Side chains at the interface of a minibinder and a peptidylprolyl isomerase

The starting design was a 71-residue minibinder with three helices. It sat against its target, a peptidylprolyl isomerase from Imperialibacter, mainly through its first helix and the loop that followed. All structures were computed, and the effect of each mutation was inferred from prediction rather than measured.

The target sequence: MLTVQKEHIISLRYTMKDDQGVLLEDRMSGRPVEFLYGSGEILPELEANLSGMVPGDVANLNFSTELGNSLVSYFFEVVVEDVRKATESEIANGRPEGAKENTDCGPECECW

The starting binder: NMERERRKREGYNRFKRDHGIMLLMPRRRRKNKEEEERLFKELGEIYLSPDYDEEAFERKLRELERLMREQ

Co-folded model of the target and the binder:
Amino acid sequence: MLTVQKEHIISLRYTMKDDQGVLLEDRMSGRPVEFLYGSGEILPELEANLSGMVPGDVANLNFSTELGNSLVSYFFEVVVEDVRKATESEIANGRPEGAKENTDCGPECECW
Amino acid sequence: NMERERRKREGYNRFKRDHGIMLLMPRRRRKNKEEEERLFKELGEIYLSPDYDEEAFERKLRELERLMREQ
């Protein structure tokens, strides 16, 4: 079982809530979020908390930031779904291949 | 007015979702990062304004969402 680390492609599922418990985003079903660890695709503070986790591991994470003149907090429940070694091409490009590379960005395309 | 308050709250929740996604995946918004950050600040100011202008808020939120999709 591979661990979350540099030169690996990480697949995540998550929920995001605000400080009032309102569910803002639910990505626990559907397509997972895939990224190259250490590429800057994912917030570095969140990435650091995932280091060394294995598929099936769960983390509860939060961070706060300024939005306008207010401090807002976001709370994540994150599940590591998969960890695989990145190819040399993926490392060079800084992102996973095959996730969105062959995707036609049609009317229903979610490119974020 | 309960309907107006509900729409204001729902718009703000949509705004927070978009903001949280942008922060979570910063590299995927590189093309429009500075403009997106400016729009987020302006939306926060409109939301907190004593004379909340729903039409202005929704217009700017739609613009922000358009830029986020252009990544």
């Amino acid at each position: 079982m591979l661990t979350v680390q540099k030169e690996h492609i990480i697949s995540l599922r998550y929920t995001m809530k605000d400080d009032q418990g309102v569910l803002l985003e639910d990505r626990m079903s559907g397509r997972p979020v895939e990224f190259l660890y250490g590429s800057g695709e994912i917030l570095p503070e969140l990435e650091a908390n995932l280091s060394g986790m294995v598929p099936g591991d769960v983390a509860n994470l939060n961070f706060s930031t300024e939005l306008g003149n207010s401090l807002v907090s976001y709370f994540f429940e994150v599940v590591v779904e998969d960890v695989r070694k990145a190819t040399e091409s993926e490392i060079a490009n800084g992102r996973p291949e095959g996730a969105k590379e062959n995707t036609d960005c049609g009317p229903e395309c979610e490119c974020w | 007015n309960m309907e107006r308050e509900r729409r204001k709250r729902e718009g703000y929740n949509r705004f927070k979702r978009d903001h949280g996604i942008m922060l979570l995946m910063p590299r995927r918004r590189r093309k429009n990062k500075e403009e997106e950050e400016r729009l987020f600040k302006e939306l926060g100011e409109i939301y907190l304004s004593p004379d909340y202008d729903e039409e202005a808020f929704e217009r700017k939120l739609r613009e922000l969402e358009r830029l986020m999709r252009e990544q």

Along the first helix, the binder's Lys16 formed a salt bridge with target Asp18, and its His19 made a hydrogen bond to target Tyr74. At the end of that helix, the binder's Leu23 and Leu24 rested on a largely hydrophobic surface that included target Tyr14, Phe63 and Phe76. The loop then ran past target Glu41, Ile42 and Leu43, while the third helix reached target Trp112. Each candidate was made from, and compared with, the best design so far, called the reference.

The first candidate had isoleucine in place of Leu23 and histidine in place of Arg28, and it was a much poorer predicted binder. Leu23 had nestled against target Phe63, Thr65 and Tyr74, whereas Arg28, in the loop, only grazed target Glu41. The candidate could not be placed reliably on the target. Isoleucine branches closer to the backbone than leucine and may have fitted badly, but the two mutations were not separated.

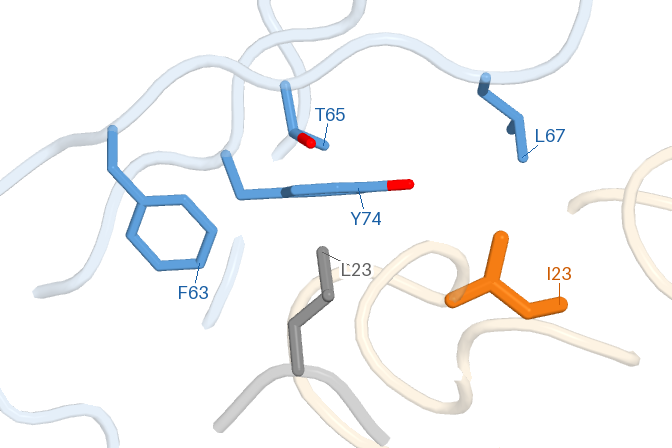
Isoleucine in place of Leu23, near target Phe63, Thr65 and Tyr74, with the old side chain gray, the new one orange and target residues blue. Dashes in these pictures mark polar contacts in a single prediction; the discussion ignores those that don't recur across predictions.

Leucine in place of Phe40 gave a far poorer predicted binder, with no dependable model of the complex. The phenylalanine, on the second helix, had only brushed target Leu67. So light a contact hardly explained the loss, though the ring may have helped hold the binder's own helices together.

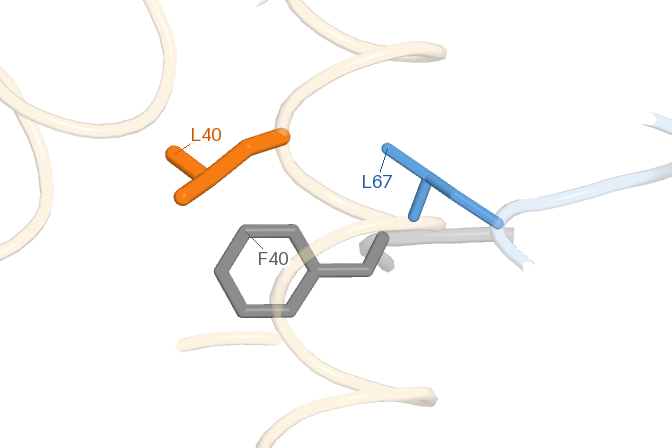
Leucine in place of Phe40, beside target Leu67.

With alanine in place of Gly20, predicted binding was about the same. Glycine had scarcely reached target Met16 and Tyr74 from the first helix, and the added methyl group rested on both. However, the binder's Lys16, Leu23 and Leu24 lost contact with target Leu24, Tyr74 and Tyr14, respectively. The gains and losses may have cancelled, and glycine was kept.

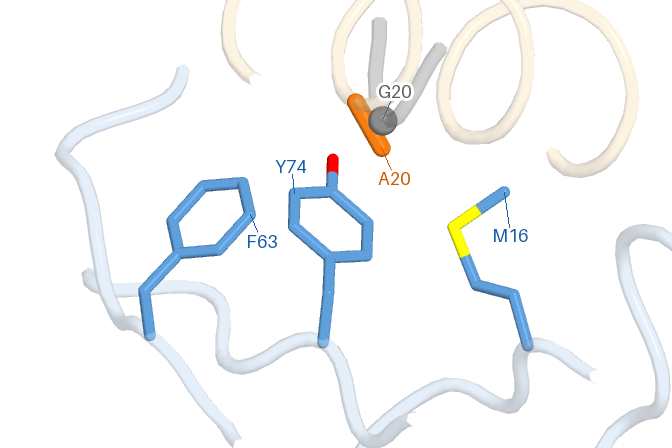
Alanine in place of Gly20, with target Met16, Phe63 and Tyr74.

Valine in place of Phe15 made a much poorer predicted binder. The ring had lain against target Leu67, and with valine the binder's position became uncertain. Valine is short and branches at its first side-chain carbon, so it may have both fallen short of the target and weakened the first helix.

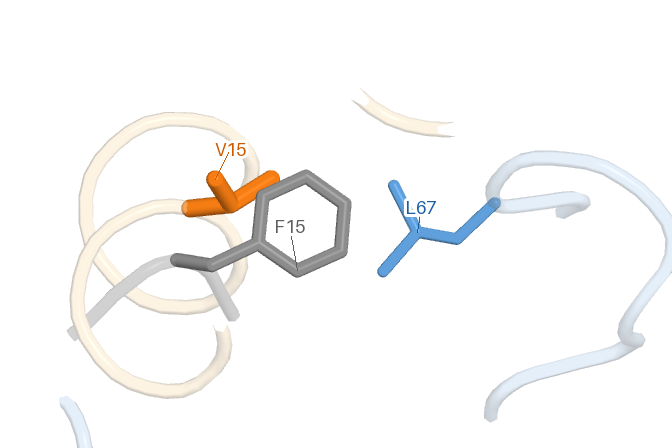
Valine in place of Phe15, near target Leu67.

A candidate with asparagine in place of Arg17 was also a far poorer predicted binder. Arginine had stretched from the first helix across target Leu24 and Glu25, a reminder that a long charged side chain also supplies packing surface. Asparagine probably lacked that reach, although there was no trustworthy complex in which to check.

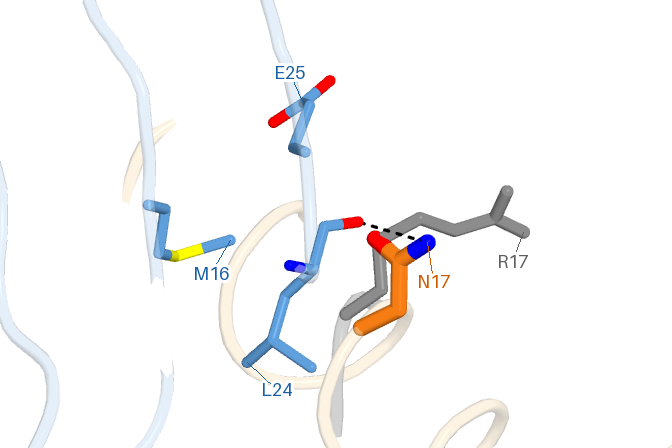
Asparagine in place of Arg17, with target Met16, Leu24 and Glu25.

Serine in place of Lys41, on the second helix, produced a much poorer predicted binder with no settled placement. The lysine had made no consistent contact with the target, so the starting contacts did not explain this. Serine's weaker preference for helices was one possible cause.

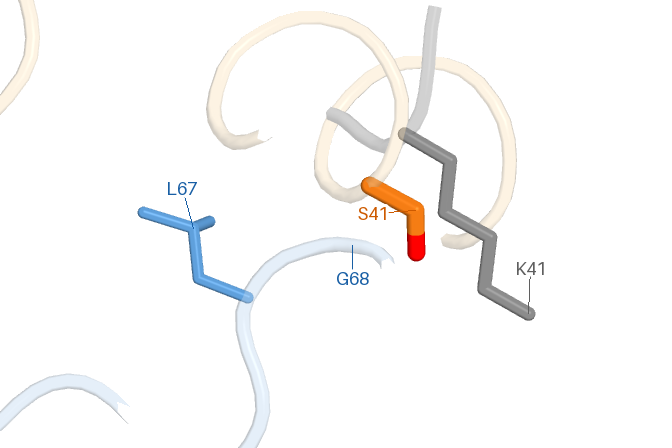
Serine in place of Lys41, near target Leu67 and Gly68.

Phenylalanine in place of Leu23 left the design a far poorer predicted binder. Leucine's fit against target Phe63, Thr65 and Tyr74 gave way to an unresolved arrangement. Aromatic neighbours do not guarantee room for another ring. Together with the isoleucine candidate, this suggested that the site depended on leucine's shape as well as its hydrophobicity.

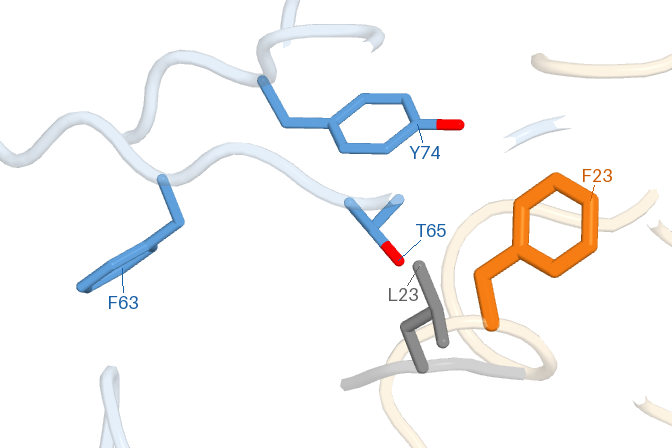
Phenylalanine in place of Leu23, with target Phe63, Thr65 and Tyr74.

Tyrosine in place of Arg69 yielded a comparable predicted binder. From the third helix, arginine had skimmed target Trp112, and tyrosine just reached both Cys111 and Trp112. Neither side chain engaged firmly, which probably explained the tolerance. The mutation was not carried forward.

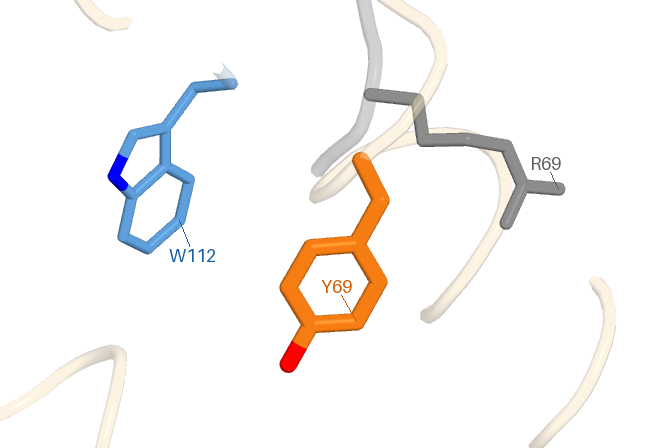
Tyrosine in place of Arg69, beside target Trp112.

Tyrosine in place of Lys16, combined with isoleucine in place of Met68, made a much poorer predicted binder that could not be positioned with confidence. Lys16 had paired with target Asp18 while lying along target Leu24 and Tyr74, and Met68 had leaned on target Trp112. Tyrosine could not supply the salt bridge, and isoleucine lacked methionine's flexible reach. Either mutation, or both, could have been responsible.

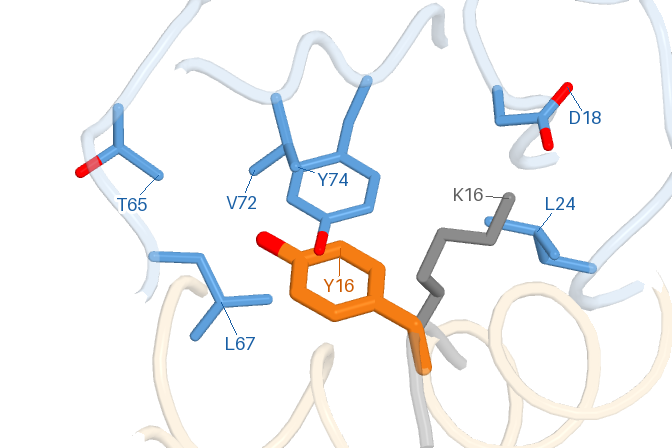
Tyrosine in place of Lys16, near target Asp18, Leu24 and Tyr74.

With alanine in place of the binder's Arg27, the result was a far poorer predicted binder, and its contacts could not be established. This loop arginine had rested against target Glu41. Cutting it back to a methyl group removed both packing surface and a positive charge beside an acidic residue, and both may have mattered.

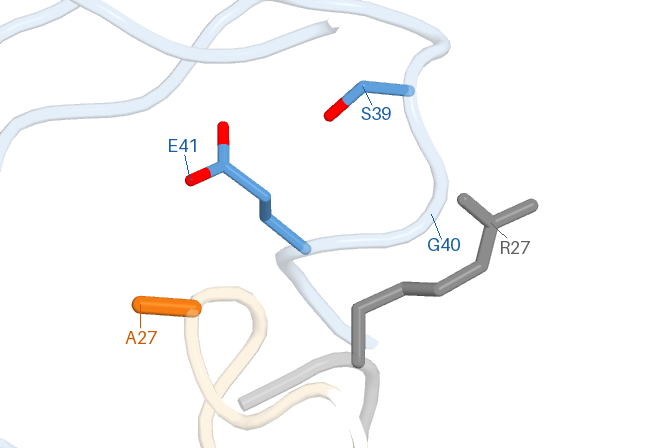
Alanine in place of binder Arg27, with target Ser39, Gly40 and Glu41.

Leucine in place of Ile21 and tyrosine in place of Phe40 together gave a much poorer predicted binder. Ile21, on the first helix, had contacted target Glu25, and Phe40 had lain at the edge of target Leu67. No reliable complex emerged. Leucine still offered the glutamate no polar partner, and tyrosine added a hydroxyl that might have been awkward to bury, but their separate effects remained unknown.

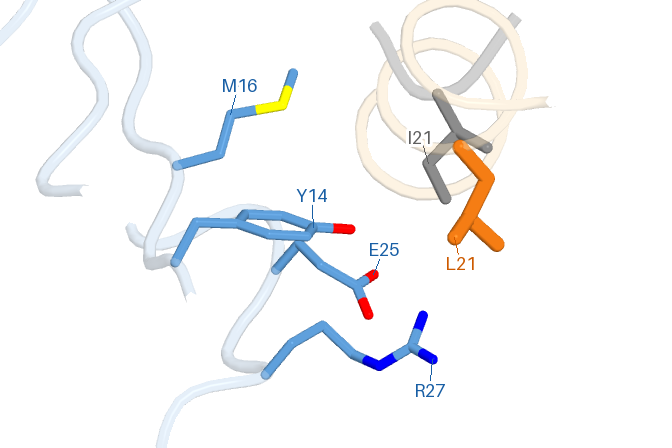
Leucine in place of Ile21, near target Tyr14, Met16, Glu25 and Arg27.

Leucine in place of Met68 resulted in a far poorer predicted binder, again without a secure orientation. Methionine's unbranched, sulfur-containing chain may have adapted to the ring of target Trp112 as a branched one could not. That reading also fitted the earlier pair that put isoleucine here.

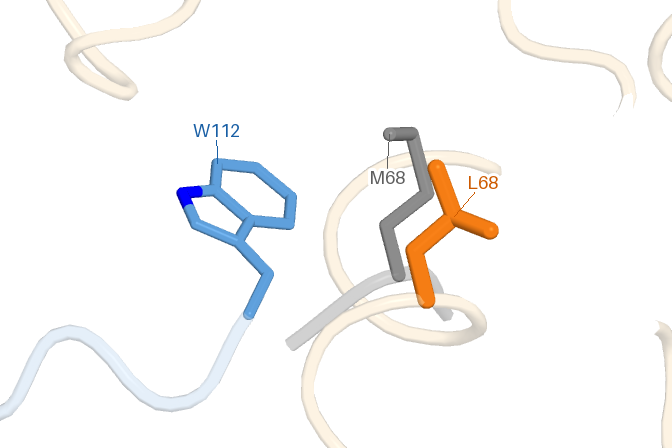
Leucine in place of Met68, beside target Trp112.

Arginine in place of Ile21 made a better predicted binder. Isoleucine had offered only hydrocarbon to target Glu25. Arginine kept that packing, formed salt bridges with target Glu25 and Glu110, and lay against target Trp112. Nearby, the binder's Arg28 gained contact with target Ser39. A long, positively charged side chain apparently suited this acidic patch, and the candidate replaced the starting design as the reference.

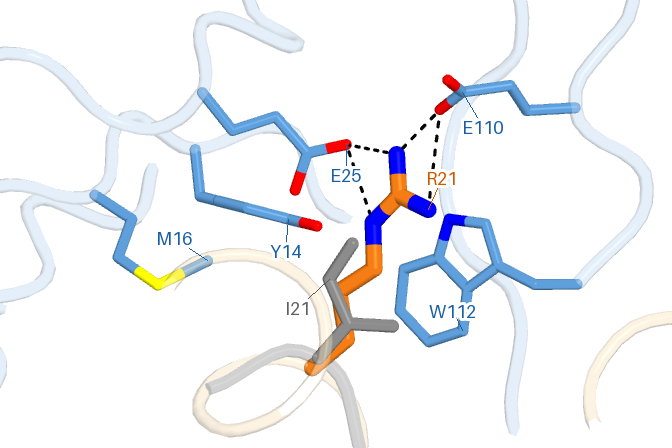
Arginine in place of Ile21, with target Glu25, Glu110 and Trp112.

On that background, tyrosine in place of Arg29 gave a better predicted binder again. The loop arginine had sat close to target Arg95, positive against positive. Tyrosine removed that pairing and only brushed target Glu110. In the same loop, Pro26 settled against target Leu43 and Arg27 against target Gly40 and Glu41, although Arg28 left target Ser39. Relief of repulsion and a better-seated loop were plausible reasons, and Tyr29 joined Arg21 in the reference.

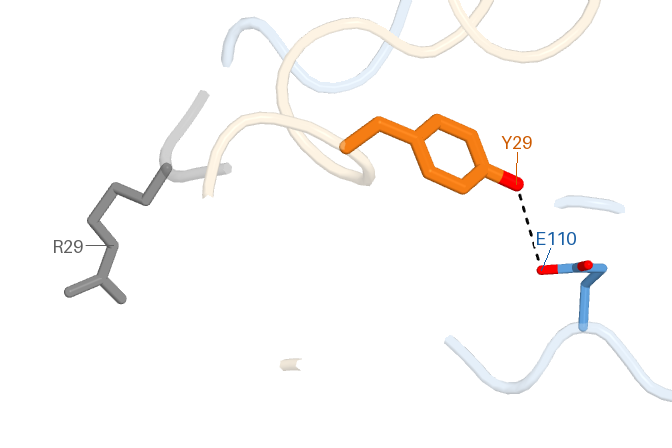
Tyrosine in place of Arg29, near target Glu110.

A candidate carrying arginine in place of the binder's Leu24 and phenylalanine in place of its Arg27 was a much poorer predicted binder. Leu24 had pressed against target Tyr14 and Phe76 and shared a backbone hydrogen bond with target Leu43. Arg27 had lain along target Gly40 and Glu41 and bonded to the backbone of target Gly94. The pair put a charge at a hydrophobic site and removed one beside an acid. With no credible complex to inspect, neither mutation could be singled out.

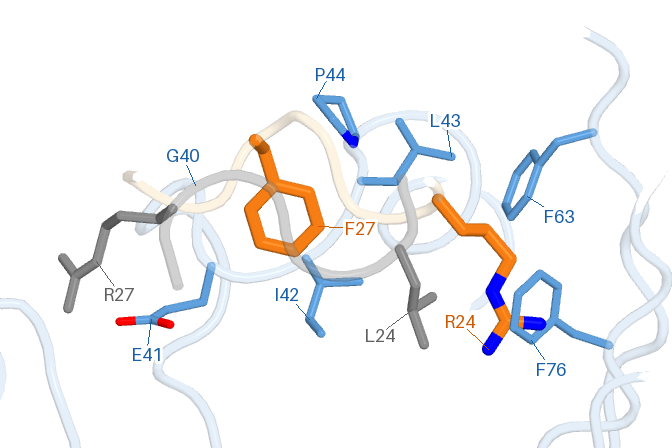
Arginine in place of binder Leu24 and phenylalanine in place of binder Arg27, with target Gly40, Glu41, Leu43 and Phe76.

Phenylalanine in place of Met25, along with lysine in place of Pro26, produced a poorer predicted binder. Methionine had rested on target Trp112, and the new ring added target Tyr14, Val33 and Ile42. Lysine exchanged proline's packing against target Ile42 and Leu43 for a backbone hydrogen bond with target Glu41. Elsewhere, the binder's Arg17 gained a salt bridge with target Glu110, but its Leu24 lost target Tyr14, its Arg27 lost the bond to target Gly94, and its Arg21 approached the like charge of target Arg27. Richer packing at one position may have been outweighed by rearrangement around it, or by the loss of proline's stiffness.

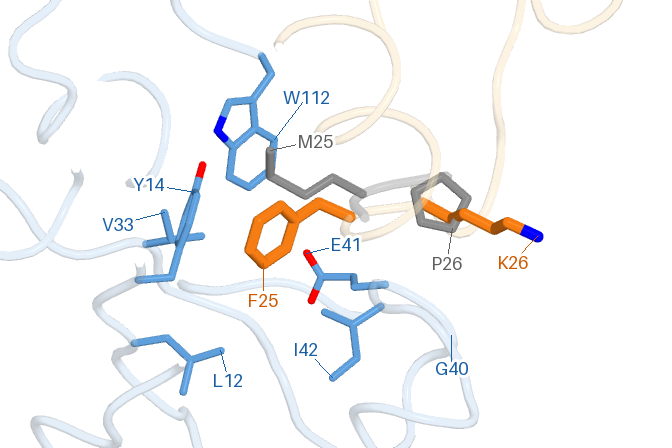
Phenylalanine in place of Met25 and lysine in place of Pro26, near target Tyr14, Val33, Glu41, Ile42 and Trp112.

With glycine in place of Tyr29, the design was a poorer predicted binder. Tyrosine's light touch on target Glu110 disappeared, and the binder shifted. Its Leu24 lost the backbone bond to target Leu43, Pro26 left that same residue, and its Arg27 left target Gly40, although Arg17 gained a salt bridge with target Glu110. Glycine is uncharged too, so removing repulsion was probably only part of tyrosine's contribution. A very flexible residue may have let the loop slip.

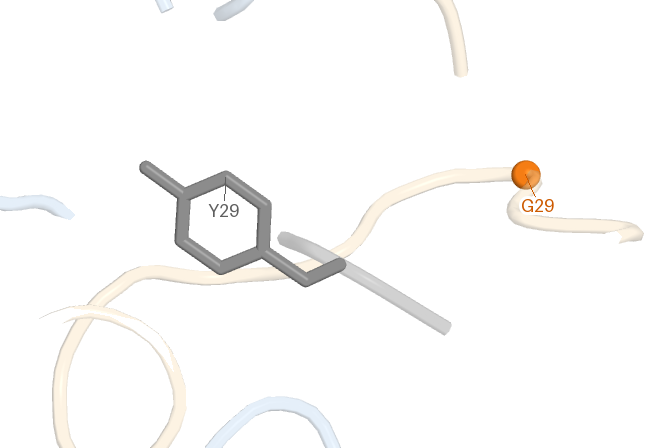
Glycine in place of Tyr29, with no target residue near enough to be drawn.

Proline in place of Met25 made a far poorer predicted binder whose placement was unclear. It removed the flexible side chain that had met target Trp112 and put two prolines in a row. That constraint may have distorted the turn out of the first helix, where the binder's Leu24 bonded to the target backbone.

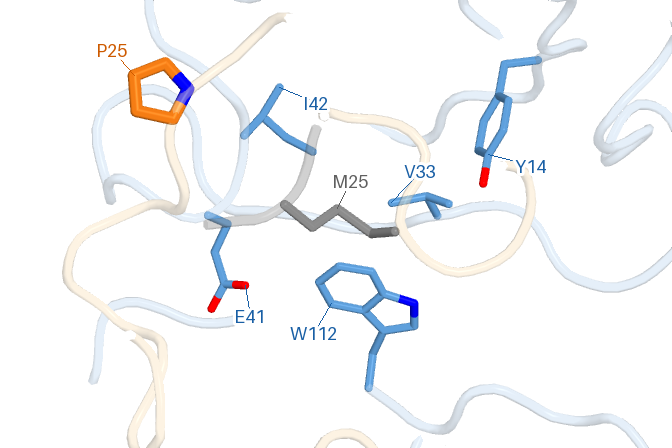
Proline in place of Met25, with target Tyr14, Val33, Ile42 and Trp112.

Leucine in place of Phe15, together with glutamate in place of Leu48, gave a better predicted binder. Leu15 preserved the packing against target Leu67. On the second helix, Leu48 had hardly reached target Ser70, whereas glutamate made hydrogen bonds to the backbones and side chains of target Asn69 and Ser70. The binder's Tyr12 and Phe40 also closed on target Leu67, and its Arg28 bonded to the backbone of target Glu34, while its Pro26 lost target Leu43 and its Arg27 lost target Gly94. A carboxylate suits a loop offering hydrogen-bond donors, but neither mutation was tested alone. Both were kept.

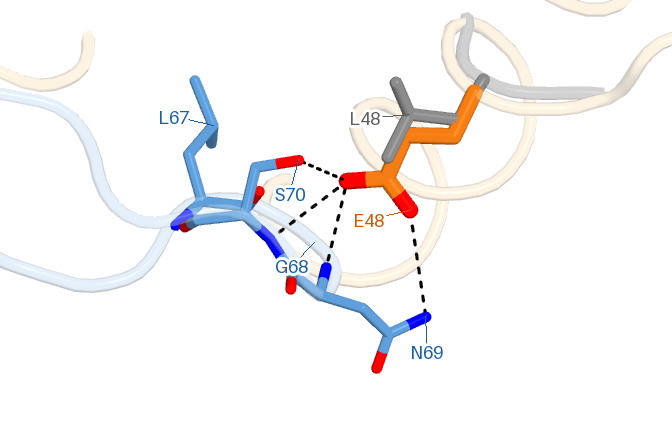
Glutamate in place of Leu48, near target Leu67, Gly68, Asn69 and Ser70.

That candidate was the best of the series. Carrying Leu15, Arg21, Tyr29 and Glu48, it was a far better predicted binder than the start, with a confidently modelled interface.

Its sequence: NMERERRKREGYNRLKRDHGRMLLMPRRYRKNKEEEERLFKELGEIYESPDYDEEAFERKLRELERLMREQ

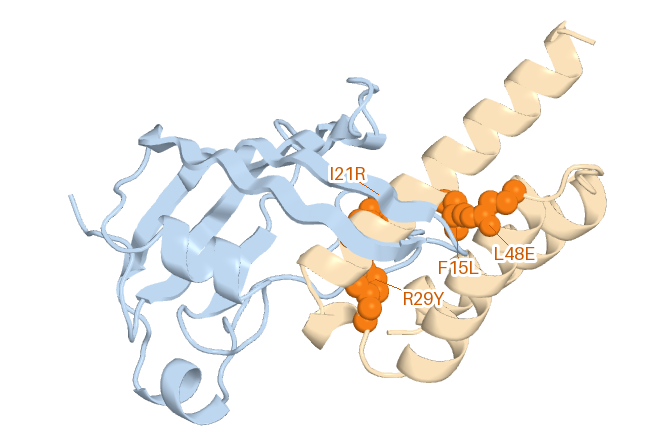
The final complex, with the target pale blue, the binder pale orange and side chains that differ from the start as orange spheres.

For this target, the predictions favored a closely fitted hydrophobic centre, with binder leucines at 23 and 24 on the aromatic surface. Around it they favored long, positive side chains near acids: Lys16 at target Asp18, Arg17 and Arg21 at target Glu25, and Arg27 and Arg28 at target Glu41. Target Leu67 was best covered with leucine or phenylalanine at binder position 15 and phenylalanine at 40. The adjoining target loop took polar partners in Glu48 and Lys41, the latter bonding to target Gly68 and Asn69 in the final model.

The predictions also favored keeping Met25, Pro26 and Tyr29 in the binder's loop, and methionine at 68, although its contact with target Trp112 did not persist. They weighed against shortening the side chains at 17, 27 or 41, against valine at 15 or a ring at 23, and against proline at 25 or either arginine or glycine at 29. The preferences at 16, 24, 26, 28 and 48 were less certain, because those positions were changed only in pairs.